# Substitutions in an antibody Fv against ThiS

The target was the bacterial sulfur carrier protein ThiS: MKIRINGKDTAITGALTLREFIAGRNIDIKIIVVEYNGKIVRKDRLDNIVLKDGDTVEIINFVGGG

The starting Fv, with its heavy chain (HC) and light chain (LC) each numbered sequentially: VH: EVQLQQSGPELVKPGASVKMSCKASGYTFTKYSMHWNKQSHGKSLEWIGYIVVKDDDAGYNHKFKGKATLTVDKSSSTAYMDVRTLTSEDSAVYYCGREEPGPIVYWGQGTTLTVSS VL: DVLMTQTPLSLPVSLGDQASISCRSSQTALDYDGNNTLEWYLQKPGQSPKLLIYKASNRFSGVPDRFSGSGSGTDFTLKISRVEAEDLGVYYCFQEHVDTDTFGGGTKLEIK

A model of the two together, with the target as the first chain:
Amino acid sequence: MKIRINGKDTAITGALTLREFIAGRNIDIKIIVVEYNGKIVRKDRLDNIVLKDGDTVEIINFVGGG
Amino acid sequence: EVQLQQSGPELVKPGASVKMSCKASGYTFTKYSMHWNKQSHGKSLEWIGYIVVKDDDAGYNHKFKGKATLTVDKSSSTAYMDVRTLTSEDSAVYYCGREEPGPIVYWGQGTTLTVSS
Amino acid sequence: DVLMTQTPLSLPVSLGDQASISCRSSQTALDYDGNNTLEWYLQKPGQSPKLLIYKASNRFSGVPDRFSGSGSGTDFTLKISRVEAEDLGVYYCFQEHVDTDTFGGGTKLEIK
Repeated sequence: MKIRINGKDTAITGALTLREFIAGRNIDIKIIVVEYNGKIVRKDRLDNIVLKDGDTVEIINFVGGG
Repeated sequence: EVQLQQSGPELVKPGASVKMSCKASGYTFTKYSMHWNKQSHGKSLEWIGYIVVKDDDAGYNHKFKGKATLTVDKSSSTAYMDVRTLTSEDSAVYYCGREEPGPIVYWGQGTTLTVSS
Repeated sequence: DVLMTQTPLSLPVSLGDQASISCRSSQTALDYDGNNTLEWYLQKPGQSPKLLIYKASNRFSGVPDRFSGSGSGTDFTLKISRVEAEDLGVYYCFQEHVDTDTFGGGTKLEIK
């Protein structure tokens, strides 16, 4: 499937939750804000979202590098 | 079977703090978020916040920021809530509840807190 | 803050009656799949709340089919087609939002 991450198209294989996707990229969840298809995602809901083809994810790192 | 066992009733004086517990069993503790709710006598339920157990990351209803603190001990499968600077307005039954992503399906039996002058 | 208004506050019934409880929210709330985040809970005397309905209309496992939820947006209804003694208690609607999750004020279902 293809999703857009921070404005860049990215190919992903298999079904992933948004939490699994973020965890696989070595990003510290505590220091980020995540937008999914234009909506901010509350941290307890990251497992509620299964990524689909054409989805858009914005990841904003609050502290910078972690 | 999933069970949430909360600590016993508390009787405390104004100005003190209390730390109550919610011990989870029957499931993988780190796989789910834990929510906390308050119910004052004769009143509706009020959502306090959640803690994502895996990340040790809590979010709060703005009304409870600075009043309540949510923590977990992963090794004992126990969630905690600390309520500080107690007043009579804090007297209530407090419930922990496990989120089944979306709704709260499993509820503890409640901890009664009485703040008496 | 979101305002959740339940009506009526008290609903006296005879056993076997149909009951209808309303929940109105000041804001629409949808999950990431577009489902309403509206839930219904029953709290029987001396007990913890128990989930009845999620996503406005889905009955939770083990909930009798005499319970039904409907509505969307800001207006929601719980109906009980034939009230039984075990249905008595306080019903709460609950809505999940971005910042704060919110309960309604409750509706007490009680015998006339």

All structures and outcomes described here are predictions from a structural model, plausible but not verified by measurement.

1. The first variant combined HC Y50R, D57E and G102N, and scored far below the starting design. In CDR-H2, Y50 had rested against target R42 and D44, while D57 lay against target K30 and formed a salt bridge with K43. G102, in CDR-H3, had only grazed target N48. The variant could not be placed reliably on ThiS. Trading an aromatic ring for a positive charge beside target R42 may have hurt, but the three effects could not be separated.

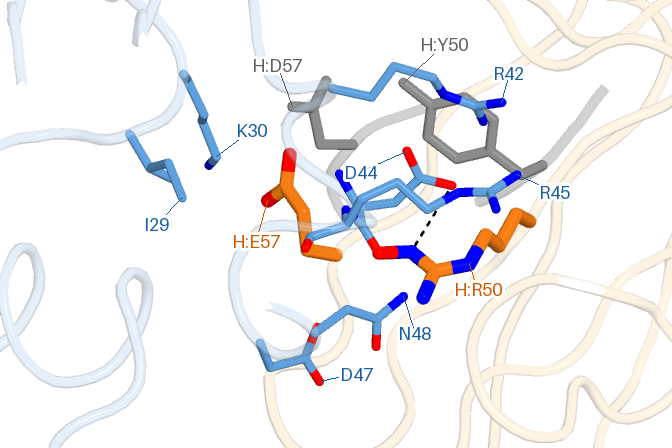
HC Y50R and D57E near target K30, R42 and D44, with old side chains in gray, new ones in orange and target residues in blue. The close-ups each come from a single predicted structure, whose polar contacts are dashed; the text goes by what most predictions agree on, which may be fewer bonds.

2. With HC E100D, the modelled interaction stayed about the same, and the starting design remained the incumbent. Neither side chain at this CDR-H3 position made a lasting contact with ThiS. The substitution kept the charge and shortened the side chain by one carbon, leaving little for the target to sense.

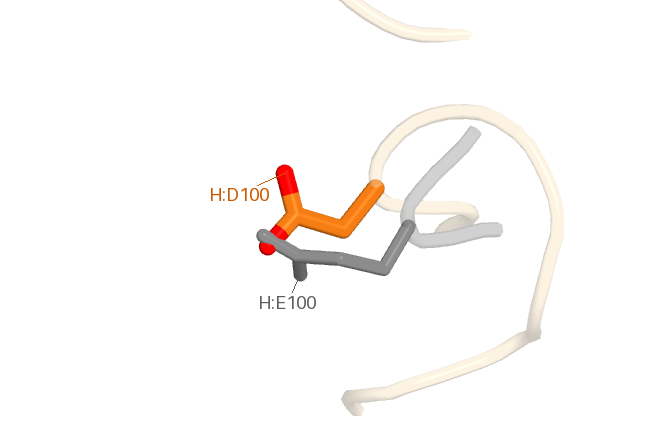
HC E100D, with no target residue close enough to be drawn.

3. LC Y32I gave a poorer predicted binder and was dropped. This CDR-L1 tyrosine had nestled among target Y36, K39, V41, R45 and I49 and hydrogen-bonded to the backbone of I40. Isoleucine retained only Y36 and I49. Elsewhere, HC K54 came up against target R19, a like charge. Hydrophobicity alone seemed insufficient at LC 32, since isoleucine lacks the reach, flat face and hydroxyl of tyrosine.

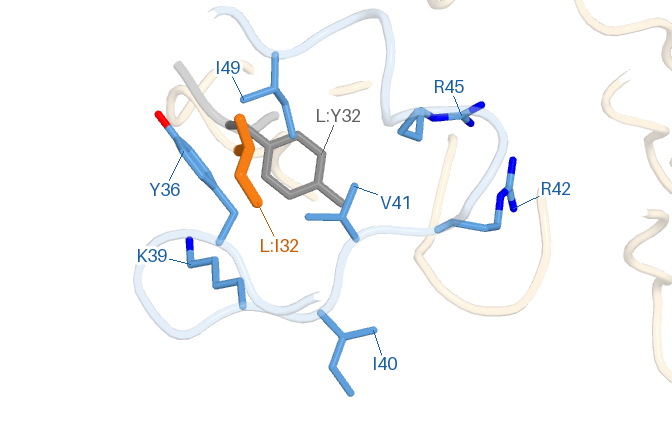
LC Y32I among target Y36, K39, I40, V41, R45 and I49.

4. Together, HC S33A, HC D55L and LC E96P made the modelled interaction much weaker, and none was kept. HC S33 had just brushed target D44, as LC E96 had target R45, whereas HC D55 in CDR-H2 had formed a salt bridge with target R19. Leucine cannot supply that pairing, and proline may have distorted CDR-L3. No dependable binding geometry emerged to distinguish these possibilities.

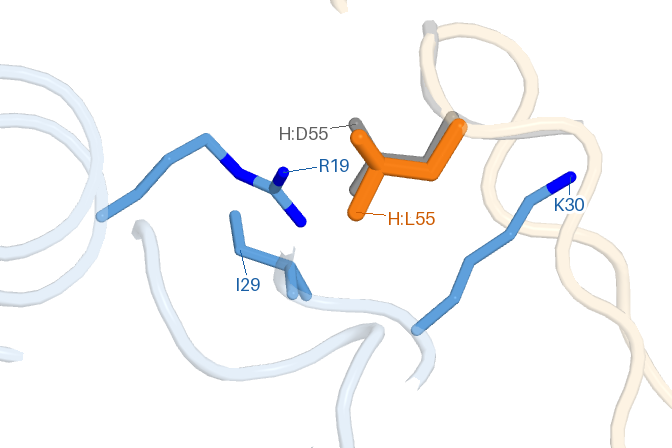
HC D55L near target R19, I29 and K30, with the variant overlaid on the incumbent's pose.

5. HC G102H scored level with the incumbent, which stayed in place. Glycine's faint contact with target N48 disappeared, and histidine found no stable partner. Target R45 exchanged its salt bridge with LC D101 for one with HC E99. The added ring apparently contributed little, and the two ion pairs may have been of similar value.

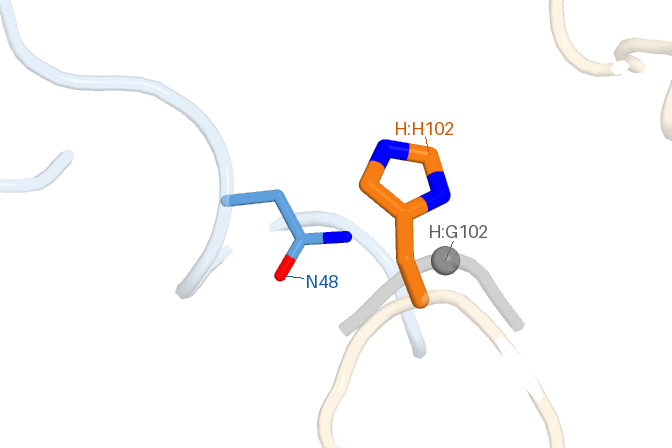
HC G102H beside target N48.

6. The modelled interaction got weaker with LC Y32D, which was set aside. Like isoleucine, aspartate touched only target Y36 and I49 and gave up the hydrogen bond to the I40 backbone. HC V52 and D57 also lost their contacts with target K43. An acid might seem suited to a site bordered by lysine and arginine, but it formed no salt bridge there and was probably too short to fill the space.

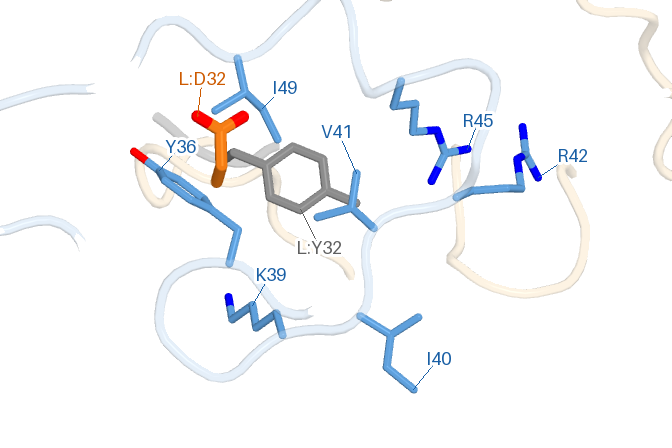
LC Y32D among target Y36, K39, I40, V41, R45 and I49.

7. HC S33P produced a better predicted binder and became the incumbent. Where serine in CDR-H1 had scarcely reached target D44, the proline ring sat against it. Proline also restricts the backbone, so it may have steadied the loop while improving the fit. The gain came despite the loss of the salt bridge between HC D57 and target K43, suggesting that this ion pair was dispensable.

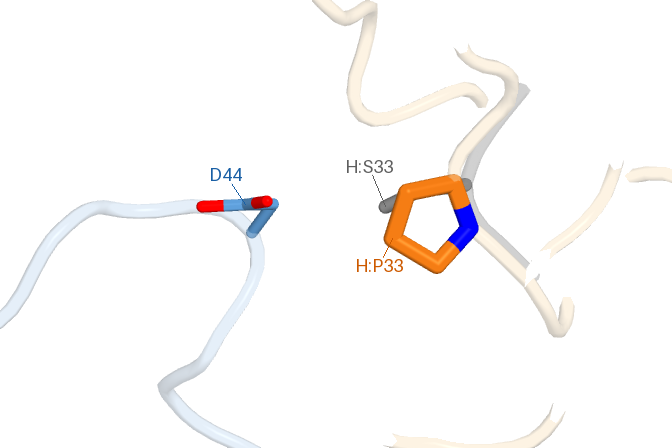
HC S33P beside target D44.

8. HC D55N, made on the P33 background, scored far below the incumbent and was discarded. Aspartate had formed the salt bridge with target R19 and, in this background, a backbone hydrogen bond to K30. Asparagine instead hydrogen-bonded to R19 and leaned on target I29, while HC V52 lost contact with target K43. Because the two side chains are nearly identical in shape, the result pointed to the negative charge as the important feature.

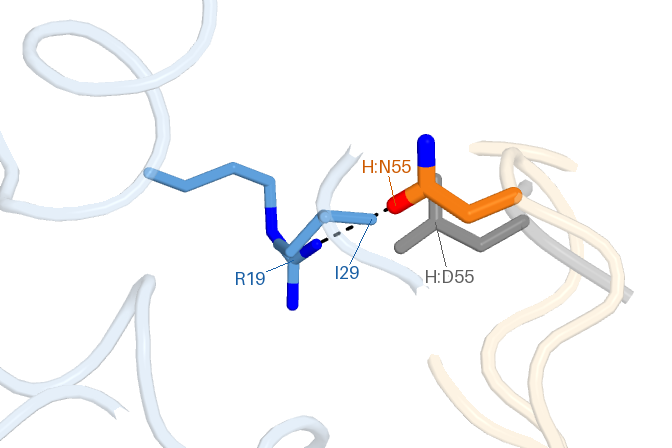
HC D55N beside target R19 and I29.

9. The combination of HC Y50K, HC D55H and LC Y32S was a much poorer predicted binder, and the incumbent stood. It removed the ring against target R42 and D44, the acid paired with target R19, and the tyrosine that by now hydrogen-bonded to the backbones of both target I40 and R42. The model settled on no trustworthy complex. Earlier single substitutions suggested that HC 55 and LC 32 were both sensitive, but each one's share here was unknown.

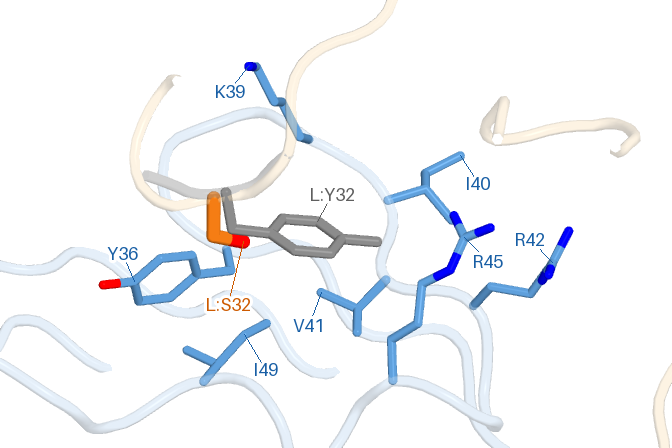
LC Y32S near target Y36, I40, R42 and I49, with the variant overlaid on the incumbent's pose.

10. HC D55G left the modelled interaction much weaker and was not retained. Glycine only skimmed target K30, and both the hydrogen bond to that residue and the salt bridge with R19 were gone. A new backbone hydrogen bond from LC D99 to target R42 did not compensate. Glycine and asparagine differ greatly in size and flexibility, so their shared lack of charge was the simplest explanation for both results.

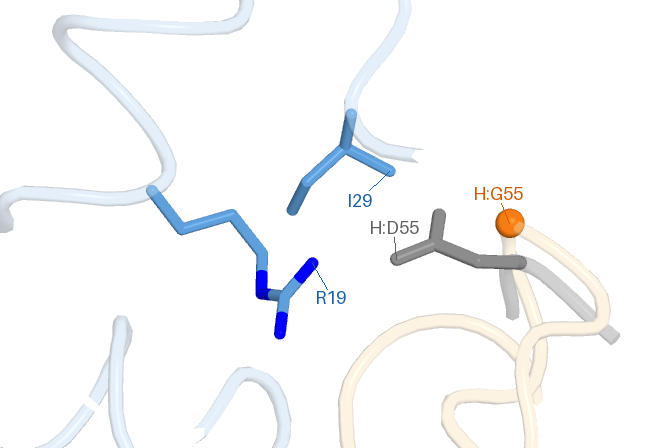
HC D55G near target R19 and I29.

11. LC Y32D, this time alongside HC P33, scored far below the incumbent and was again dropped. Tyrosine had provided broad contact from target Y36 to I49, plus hydrogen bonds to the I40 and R42 backbones. With aspartate, the Fv no longer had a well-defined position on ThiS. The improvement in CDR-H1 evidently could not stand in for this light-chain anchor.

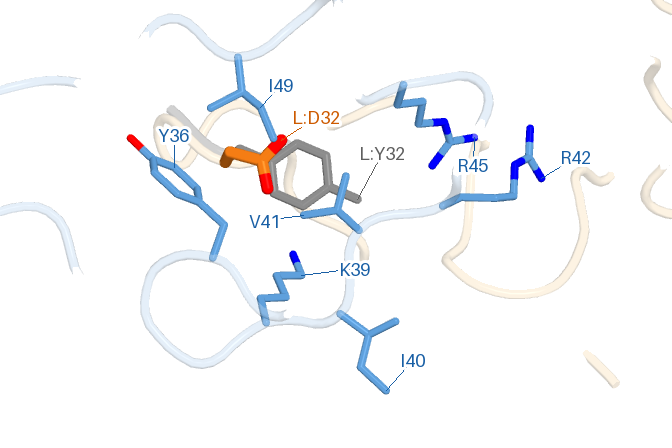
LC Y32D with target Y36, K39, I40, R42, R45 and I49.

12. HC P33V, HC Y50I and LC V98T together yielded a far poorer predicted binder, so none was carried forward. HC P33 and Y50 had both pressed against target D44, with Y50 also meeting R42, and LC V98 had made a nonpolar contact with target I40. The variant's placement was too uncertain to read new contacts. Branched side chains may have fitted poorly where rings had been, or threonine may have been too polar beside I40.

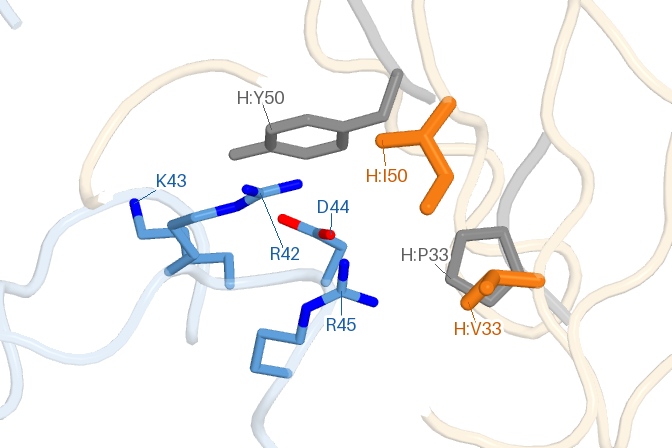
HC Y50I and P33V near target R42, K43, D44 and R45.

13. LC H97T left the modelled interaction essentially unchanged, and histidine was kept. This CDR-L3 residue had made backbone hydrogen bonds to target R42 and R45. Threonine preserved the bond to R42, while R45 gained a salt bridge with HC E99. Backbone bonds need not depend on a particular side chain, which may explain the tolerance.

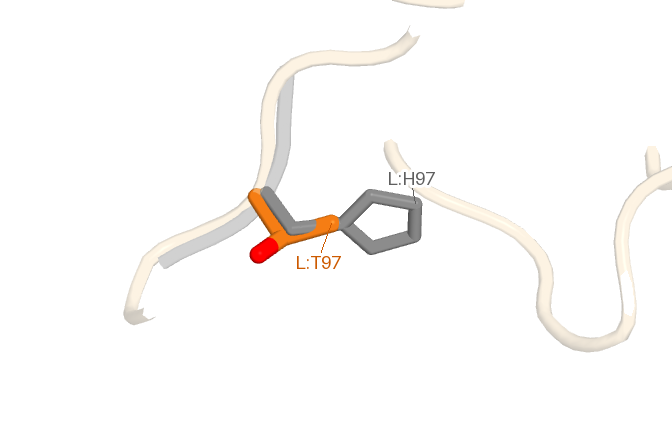
LC H97T, with no target residue near enough to be drawn.

14. With HC P101G, the modelled interaction got stronger, and this variant took over as the incumbent. Proline and glycine both made only glancing contact with target N48, so the differences lay elsewhere. HC H35 gained a hydrogen bond to target D44, HC E99 gained one to target N48, and the backbone hydrogen bond to target R42 passed from LC H97 to LC D99. Removing proline's constraint probably allowed CDR-H3 and its neighbours to settle more favorably.

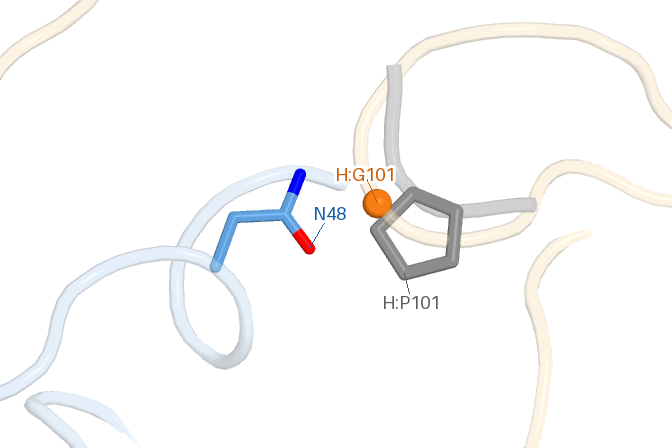
HC P101G beside target N48.

15. A variant carrying HC K54R, HC D57S and LC D101G scored below the incumbent and went no further. HC R54 formed a salt bridge with target D47 but lay against the like-charged R19, and HC S57 touched target K43 rather than K30. LC G101 lost the aspartate's salt bridges with target R42 and R45. HC E99 paired with R45 and HC Y50 engaged K43, but the recently gained hydrogen bonds to target D44 and N48 vanished, as did that from LC H97 to R45. Losing the light-chain acid was a plausible cause, though it was never tested alone.

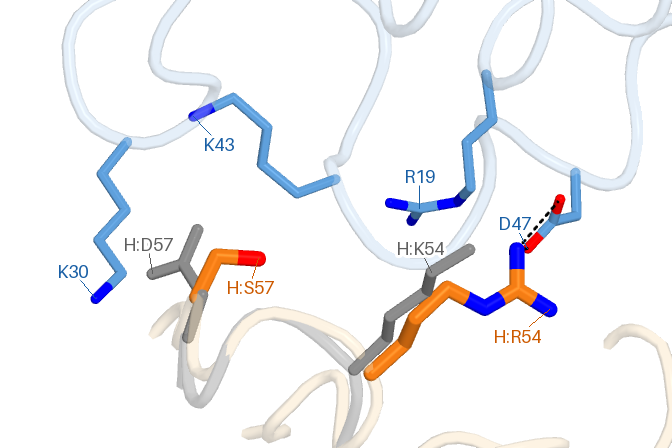
HC K54R and D57S near target R19, K30, K43 and D47.

16. LC L30W made a poorer predicted binder, and leucine stayed. Both side chains at this CDR-L1 position had only marginal contact with target K39, and no other interaction changed. The larger ring gained nothing, but the contacts did not explain the decline.

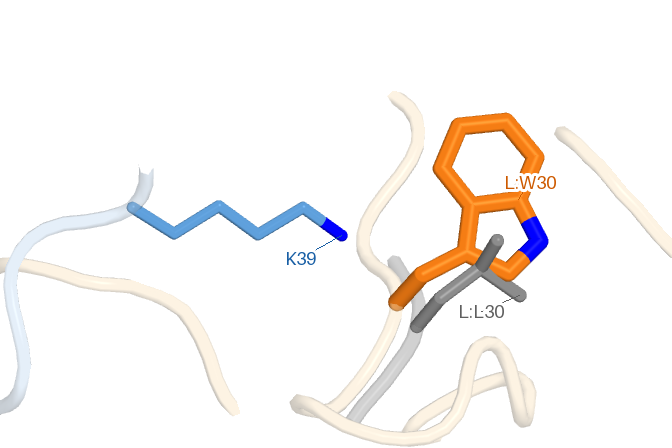
LC L30W beside target K39.

17. With HC E99Q, HC G101Q and LC D99E, the modelled interaction became stronger, and all three were adopted. HC E99 had hydrogen-bonded to target N48 but sat close to the like-charged D44. Glutamine gave up the N48 bond and hydrogen-bonded to D44 instead. HC Q101 lightly touched target D47 and N48, and LC E99 preserved the backbone hydrogen bond to target R42. Turning a repulsion into a hydrogen bond was the most apparent explanation, although no variant isolated it.

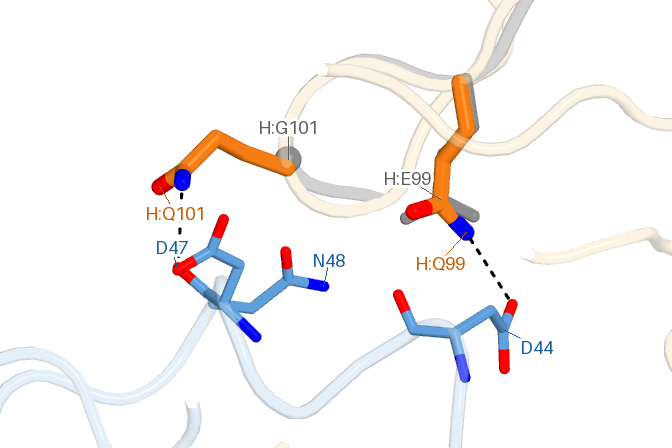
HC E99Q and G101Q near target D44, D47 and N48.

This last incumbent was the best design overall. It carried HC S33P, E99Q and P101Q (by way of glycine) and LC D99E, had a confidently modelled interface, and was a far better predicted binder than the starting Fv.

Its sequence was: VH: EVQLQQSGPELVKPGASVKMSCKASGYTFTKYPMHWNKQSHGKSLEWIGYIVVKDDDAGYNHKFKGKATLTVDKSSSTAYMDVRTLTSEDSAVYYCGRQEQGPIVYWGQGTTLTVSS VL: DVLMTQTPLSLPVSLGDQASISCRSSQTALDYDGNNTLEWYLQKPGQSPKLLIYKASNRFSGVPDRFSGSGSGTDFTLKISRVEAEDLGVYYCFQEHVETDTFGGGTKLEIK

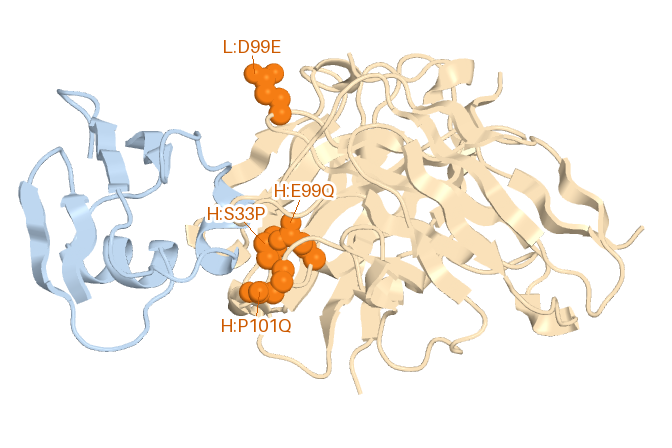
The final complex, with ThiS in pale blue, the Fv in pale orange and side chains that differ from the start as orange spheres.

Overall, the predictions favored a binder built around two anchors. One was tyrosine at LC 32, spanning target Y36, K39, V41, R45 and I49 and hydrogen-bonding to the I40 backbone. The other was aspartate at HC 55, paired with target R19. Acids at LC 33 and LC 101 also met target K52 and the R42/R45 pair, while HC W47 and Y50 lay against R42, although their individual contributions were not isolated.

Around target D44, the predictions favored close fit and uncharged hydrogen-bond donors: proline at HC 33, histidine at HC 35 and, with less certainty, glutamine at HC 99. Both improved designs with a substitution at HC 101 lacked its original proline, suggesting that this part of CDR-H3 needed backbone freedom.

The changes to avoid, according to the model, were smaller side chains at LC 32, loss of the charge at HC 55 and tryptophan at LC 30. Replacing HC Y50 or LC D101 also looked risky, though both were changed only in combinations. The substitutions tried at HC 100, HC 102 and LC 97 were tolerated but offered no predicted gain.